Binding a helical surface of a DUF494 family protein

The chemical problem at this site was to cover exposed hydrophobic side chains while accommodating the acidic and polar groups around them. The target, a DUF494 family protein from Deferribacterales, presented phenylalanine, methionine, leucine and valine on its helices, bordered by glutamates, asparagines and loops. All structures and outcomes here were computed, with no affinity measurements behind them.

The target sequence was: MEKFVIALNLVIDYIDSSDKVSEKDLADYLQSTGFEDNEIRQVLAVLDMNSFAPFAGYRYFSRKERNIFTDESMNYLQKLHITGVMDMVSLETVIESLLDTDNYRIGVEQVKNHVLFCLMEKKSLFAESAGDYEEYDH

The starting design, a 71-residue helical minibinder, was: SMNKMIRRGIKFYVKMSGDKDLKKVEKIFELAQKLKEKDRQNYANKFMSIMFDALMKGKSVDELIEILKKQ

The binder met the target through its first and third helices. Each step changed the parent sequence, meaning the best design up to that point, and was judged against it.

The first step was Met5→Ile, in the binder's first helix, where the methionine lay against target Phe117. Given this change, the variant was expected to fall short of the parent sequence in binding. It had no reliable docked pose. Isoleucine is shorter and branches near the backbone, so it may have lacked the reach and flexibility to follow the ring.

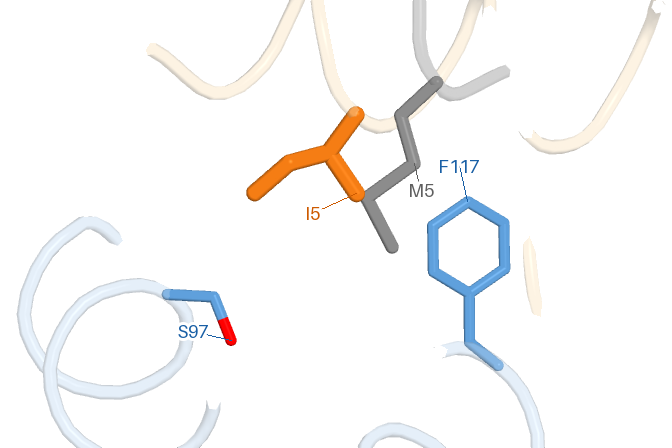
Met5→Ile beside target Ser97 and Phe117, with the old side chain in gray, the new one in orange and target residues in blue. Only one of the repeated predictions is pictured each time, with dashes for its possible hydrogen bonds; some don't hold up in repeat predictions, and the text doesn't count them.

Phe52→Tyr added a hydroxyl to a third-helix ring that rested on target Leu116, Phe117 and Met120. If tested, the prediction ran, it should come out behind the parent sequence. The binder could not be placed with confidence. Burying a hydroxyl is costly without a hydrogen-bond partner, and this nonpolar patch probably offered neither a partner nor spare room.

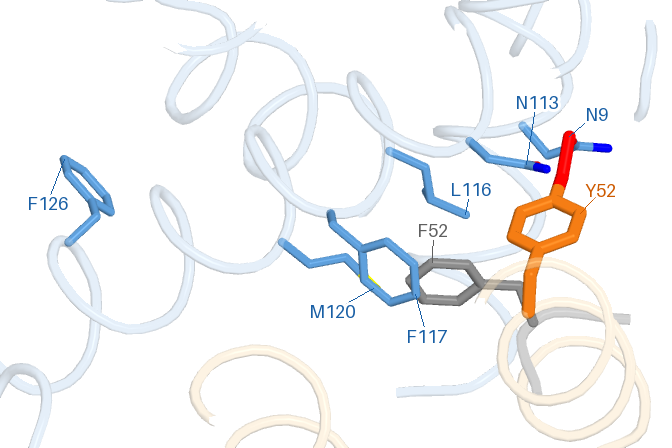
Phe52→Tyr among target Asn113, Leu116, Phe117 and Met120.

Next came Leu55→Asp, one turn along the same helix, where the leucine touched target Val5. The consequence was that predicted binding worsened. No dependable complex emerged, plausibly because a short, charged side chain could not replace the hydrocarbon contact and would have to shed water to sit against valine.

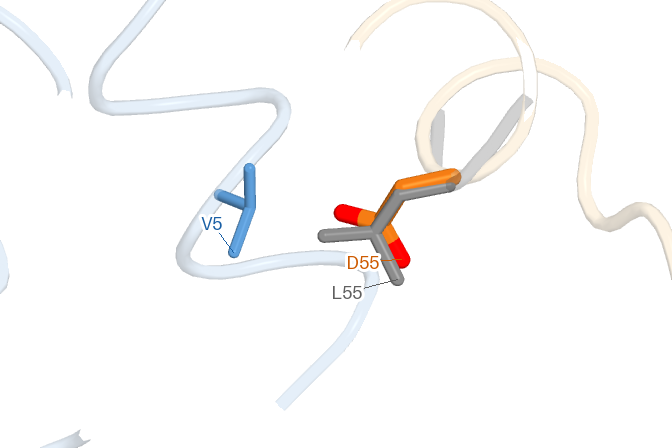
Leu55→Asp near target Val5, with the variant laid onto the earlier design's pose.

Arg8→Gln removed a first-helix charge that formed a salt bridge with target Glu121. Here the computed call was that binding went down, and the pose became uncertain. Glutamine can donate hydrogen bonds, but it is neutral and shorter than arginine, so loss of the ion pair was the likely cause.

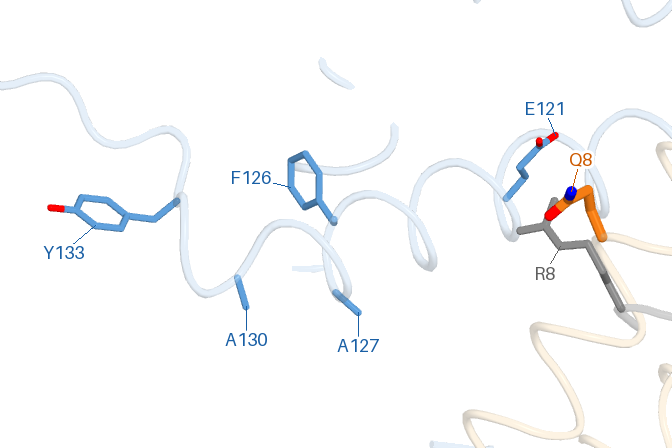
Arg8→Gln with target Glu121, Phe126 and Tyr133.

Met56→Tyr altered a third-helix residue that lay across target Val5, Ile6 and Asn9. Set against the parent sequence, the variant was a weaker binder in the model. It found no convincing position on the target. Methionine can bend to an uneven helical surface, which a broad, rigid ring may have been unable to do.

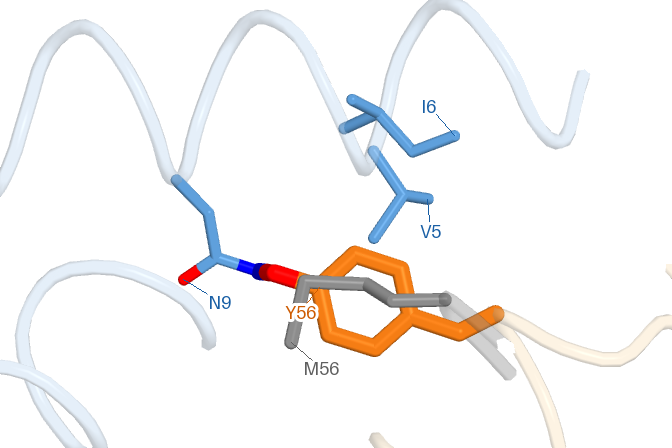
Met56→Tyr beside target Val5, Ile6 and Asn9.

Arg8→Asn returned to the binder's partner for target Glu121. With asparagine there, the design was expected to bind less well than the parent sequence. Its placement was unresolved. This amide is even shorter than glutamine and equally uncharged, which fitted the same reading.

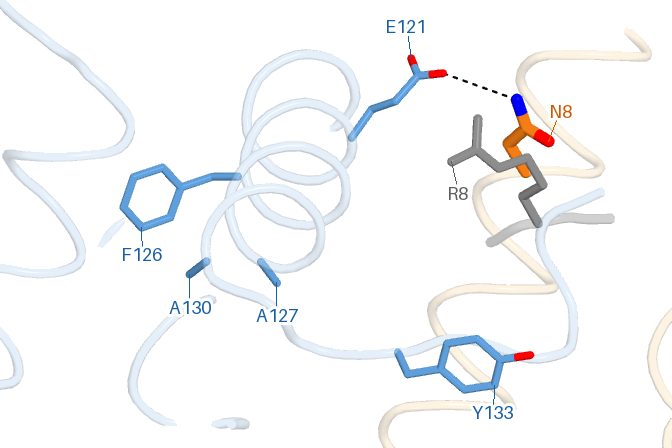
Arg8→Asn with target Glu121, Phe126 and Tyr133.

Met16→Leu exchanged one nonpolar residue for another where the binder's first helix touched target Met1. In a test, the modelling suggested, it would trail the parent sequence. There were no trustworthy new contacts to inspect. Hydrophobicity alone was evidently insufficient, and leucine's branched shape may have fitted less well than an unbranched chain.

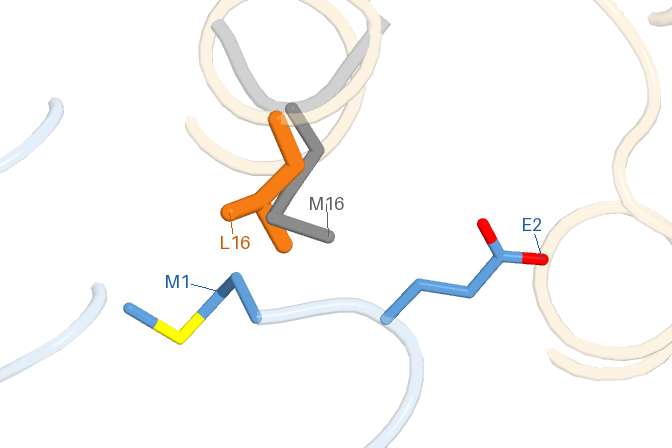
Met16→Leu near target Met1 and Glu2, with the variant laid onto the earlier design's pose.

Arg8→Gly took away the whole side chain that paired with target Glu121. Predicted binding worsened, and no well-defined complex formed. Glycine also tends to loosen a helix, but the simplest explanation for all three replacements was that this position needed a long, positively charged residue.

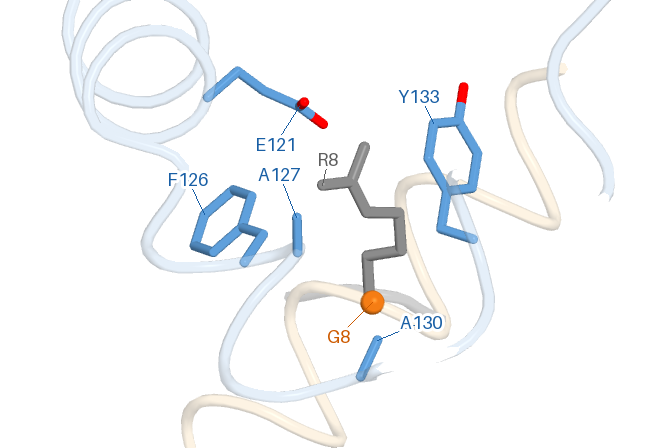
Arg8→Gly near target Glu121 and Phe126, with the variant laid onto the earlier design's pose.

Phe12→Arg replaced a first-helix ring that nestled against target Met120, Leu125 and Phe126. The prediction was that binding dropped, with the docking left in doubt. Although the target had acidic residues nearby, this position faced a nonpolar cluster, where arginine probably gave up ring packing and brought a charge that was hard to bury.

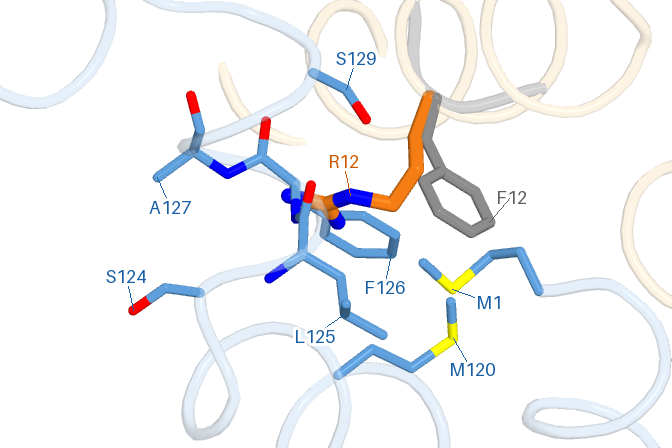
Phe12→Arg among target Met120, Ser124, Leu125 and Phe126.

Phe52→Leu revisited the ring seated on target Leu116, Phe117 and Met120. Beside the parent sequence, this variant was modelled as a roughly equivalent binder. Leucine kept those contacts and also touched target Asn113, while binder Arg8 packed against target Glu121. Taken with the tyrosine result, this suggested that nonpolar bulk mattered more than aromaticity. The change was not carried forward.

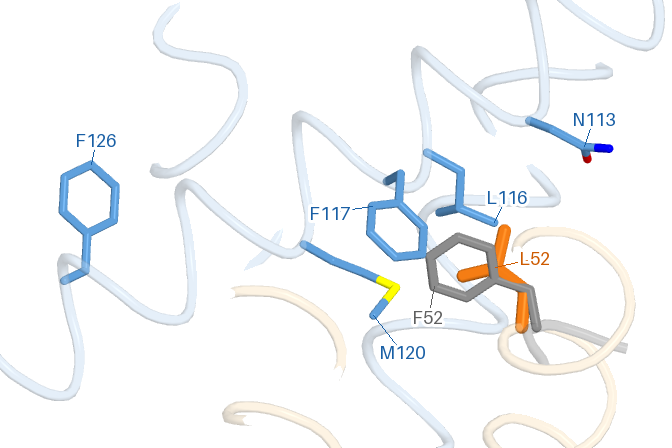
Phe52→Leu among target Asn113, Leu116, Phe117 and Met120.

Ala44→Val enlarged a third-helix residue that had no consistent contact with the target. Given this change, the variant was expected to surpass the parent sequence in binding by a wide margin. Valine packed against Thr101 in a target loop. Elsewhere, binder Asn3 gained a hydrogen bond to the backbone of target Asp100, and binder Arg8 settled against target Phe117. The extra methyl groups probably filled a gap that alanine could not span, helping to seat the binder more closely. This variant became the parent sequence.

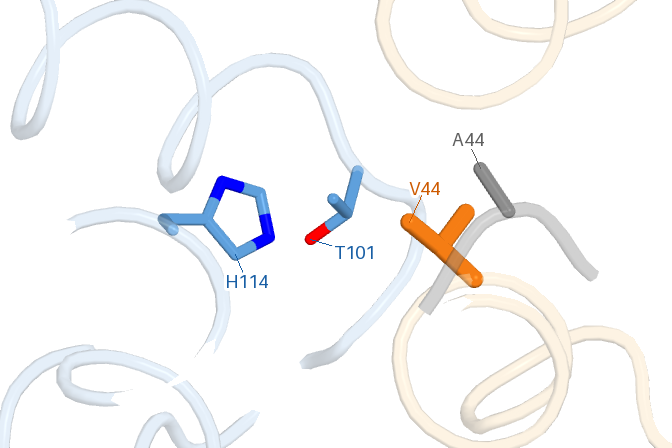
Ala44→Val beside target Thr101 and His114.

On that background, Leu55→Phe put a ring in place of the leucine that had touched target Val5 in the starting design. If tested, it should come out far behind the parent sequence, according to the prediction. No credible pose remained. Since aspartate had also fared poorly, the position appeared to need both nonpolar character and moderate size, with phenylalanine probably too bulky.

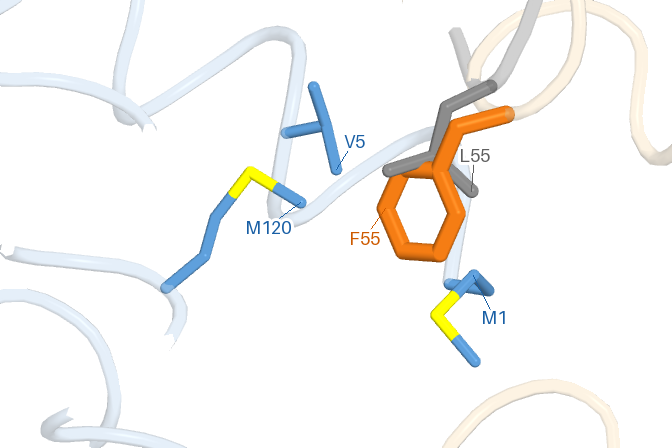
Leu55→Phe with target Met1, Val5 and Met120.

Met16→Glu introduced a charge at the binder position touching target Met1. This time predicted binding improved. Glutamate still packed on Met1, although binder Met56 lost its contact with target Asn9. Unlike leucine, glutamate keeps methionine's unbranched stem, which may have preserved the packing while its carboxylate stayed in water. No new salt bridge appeared, so the contacts did not fully explain the gain. The change joined Val44 in the parent sequence.

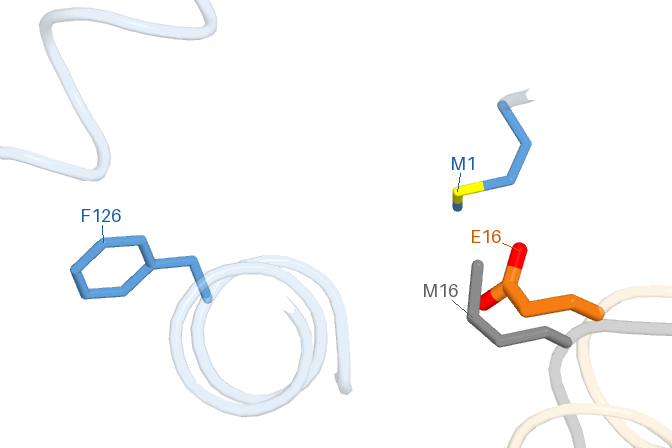
Met16→Glu with target Met1 and Phe126.

Phe52→Gln placed an amide where the ring now lay on target Asn113, Leu116 and Phe117. The computed call was that binding fell sharply, and the binder had no secure placement. With leucine tolerated and both tyrosine and glutamine disfavored, the likeliest reading was that this patch resisted burial of a polar group.

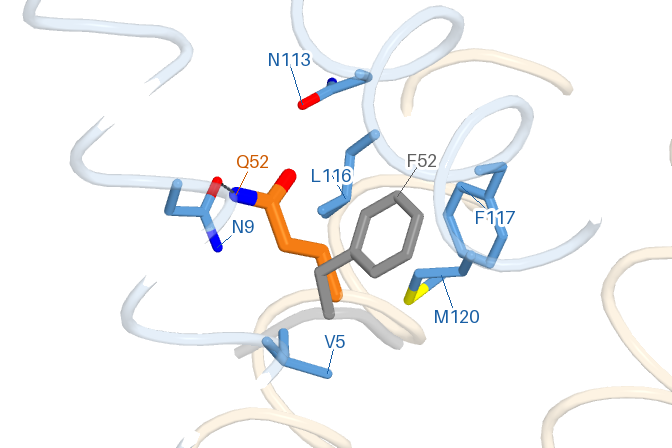
Phe52→Gln among target Asn113, Leu116, Phe117 and Met120.

Glu26→Val changed a residue in the binder's second helix that made no lasting target contact. Compared with the parent sequence, the variant was predicted to be a much weaker binder. Valine made no lasting contact either. Binder Gln41 gained a hydrogen bond to the backbone of target Asp102 and binder Leu55 reached target Met120, while binder Asn42 lost its hydrogen bond to target Asn103. These shifts did not account for so large a drop. Valine suits helices less well than glutamate, so the damage may have been to the binder's own fold.

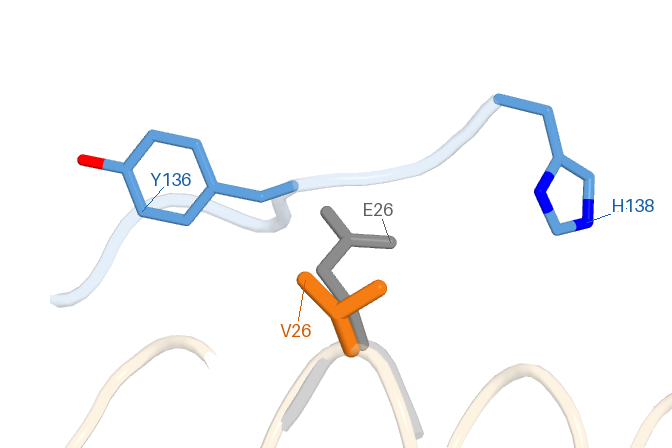
Glu26→Val with target Tyr136 and His138.

Val14→Gln altered a first-helix residue that likewise had no regular contact with the target. With glutamine there, the design was expected to outdo the parent sequence in binding. The new side chain also stayed clear of the target, but neighboring binder Lys15 gained a hydrogen bond to target Ser124, and binder Met48 packed on target His114. The effect was presumably indirect, with glutamine, the better helix former, perhaps steadying the segment that presents Lys15. The change was kept.

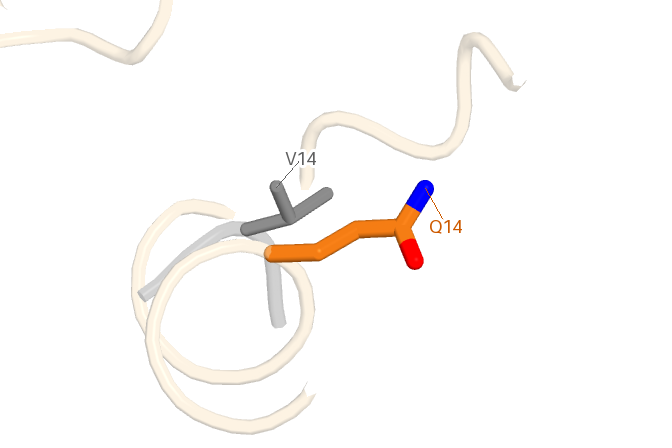
Val14→Gln, with no target residue close enough to be drawn.

The best design overall carried Val14→Gln/Met16→Glu/Ala44→Val. It was predicted to bind far better than the starting design, and its interface was modelled with confidence.

Its sequence was: SMNKMIRRGIKFYQKESGDKDLKKVEKIFELAQKLKEKDRQNYVNKFMSIMFDALMKGKSVDELIEILKKQ

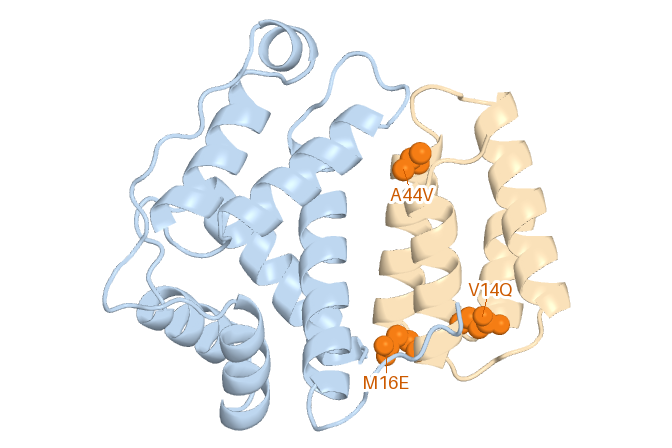
The final complex, with the target in pale blue, the binder in pale orange and the side chains that differ from the start as orange spheres.

What the predictions favored was a closely fitted nonpolar center around target Phe117, which in the final model was covered by binder Met5, Phe12, Met48, Met51 and Phe52, along with Arg8. Among the residues tried, the binder did best with flexible methionine at positions 5 and 56, phenylalanine at 12, phenylalanine or leucine at 52, and leucine at 55. Valine at 44 extended the packing to target Thr101 and gave the largest predicted gain.

Around that center, the predictions favored arginine at binder position 8 for target Glu121, and unbranched glutamate at 16 against target Met1. The final model also paired binder Lys15 with target Ser124 and Glu128, binder Arg40 with target Asp102, and binder Asn45 and Ser49 with target Asn113, while binder Asn3, Gln41 and Asn42 made hydrogen bonds to the loop spanning target Asp100 to Asn103. None of these further positions was varied, so their individual worth remained untested. Away from the interface, helix-friendly polar residues were preferred to valine at binder positions 14 and 26. The things to avoid were polar or charged groups on the nonpolar patches, aromatic rings at 55 or 56, branched replacements for the methionines at 5 and 16, and loss of the long positive side chain at 8.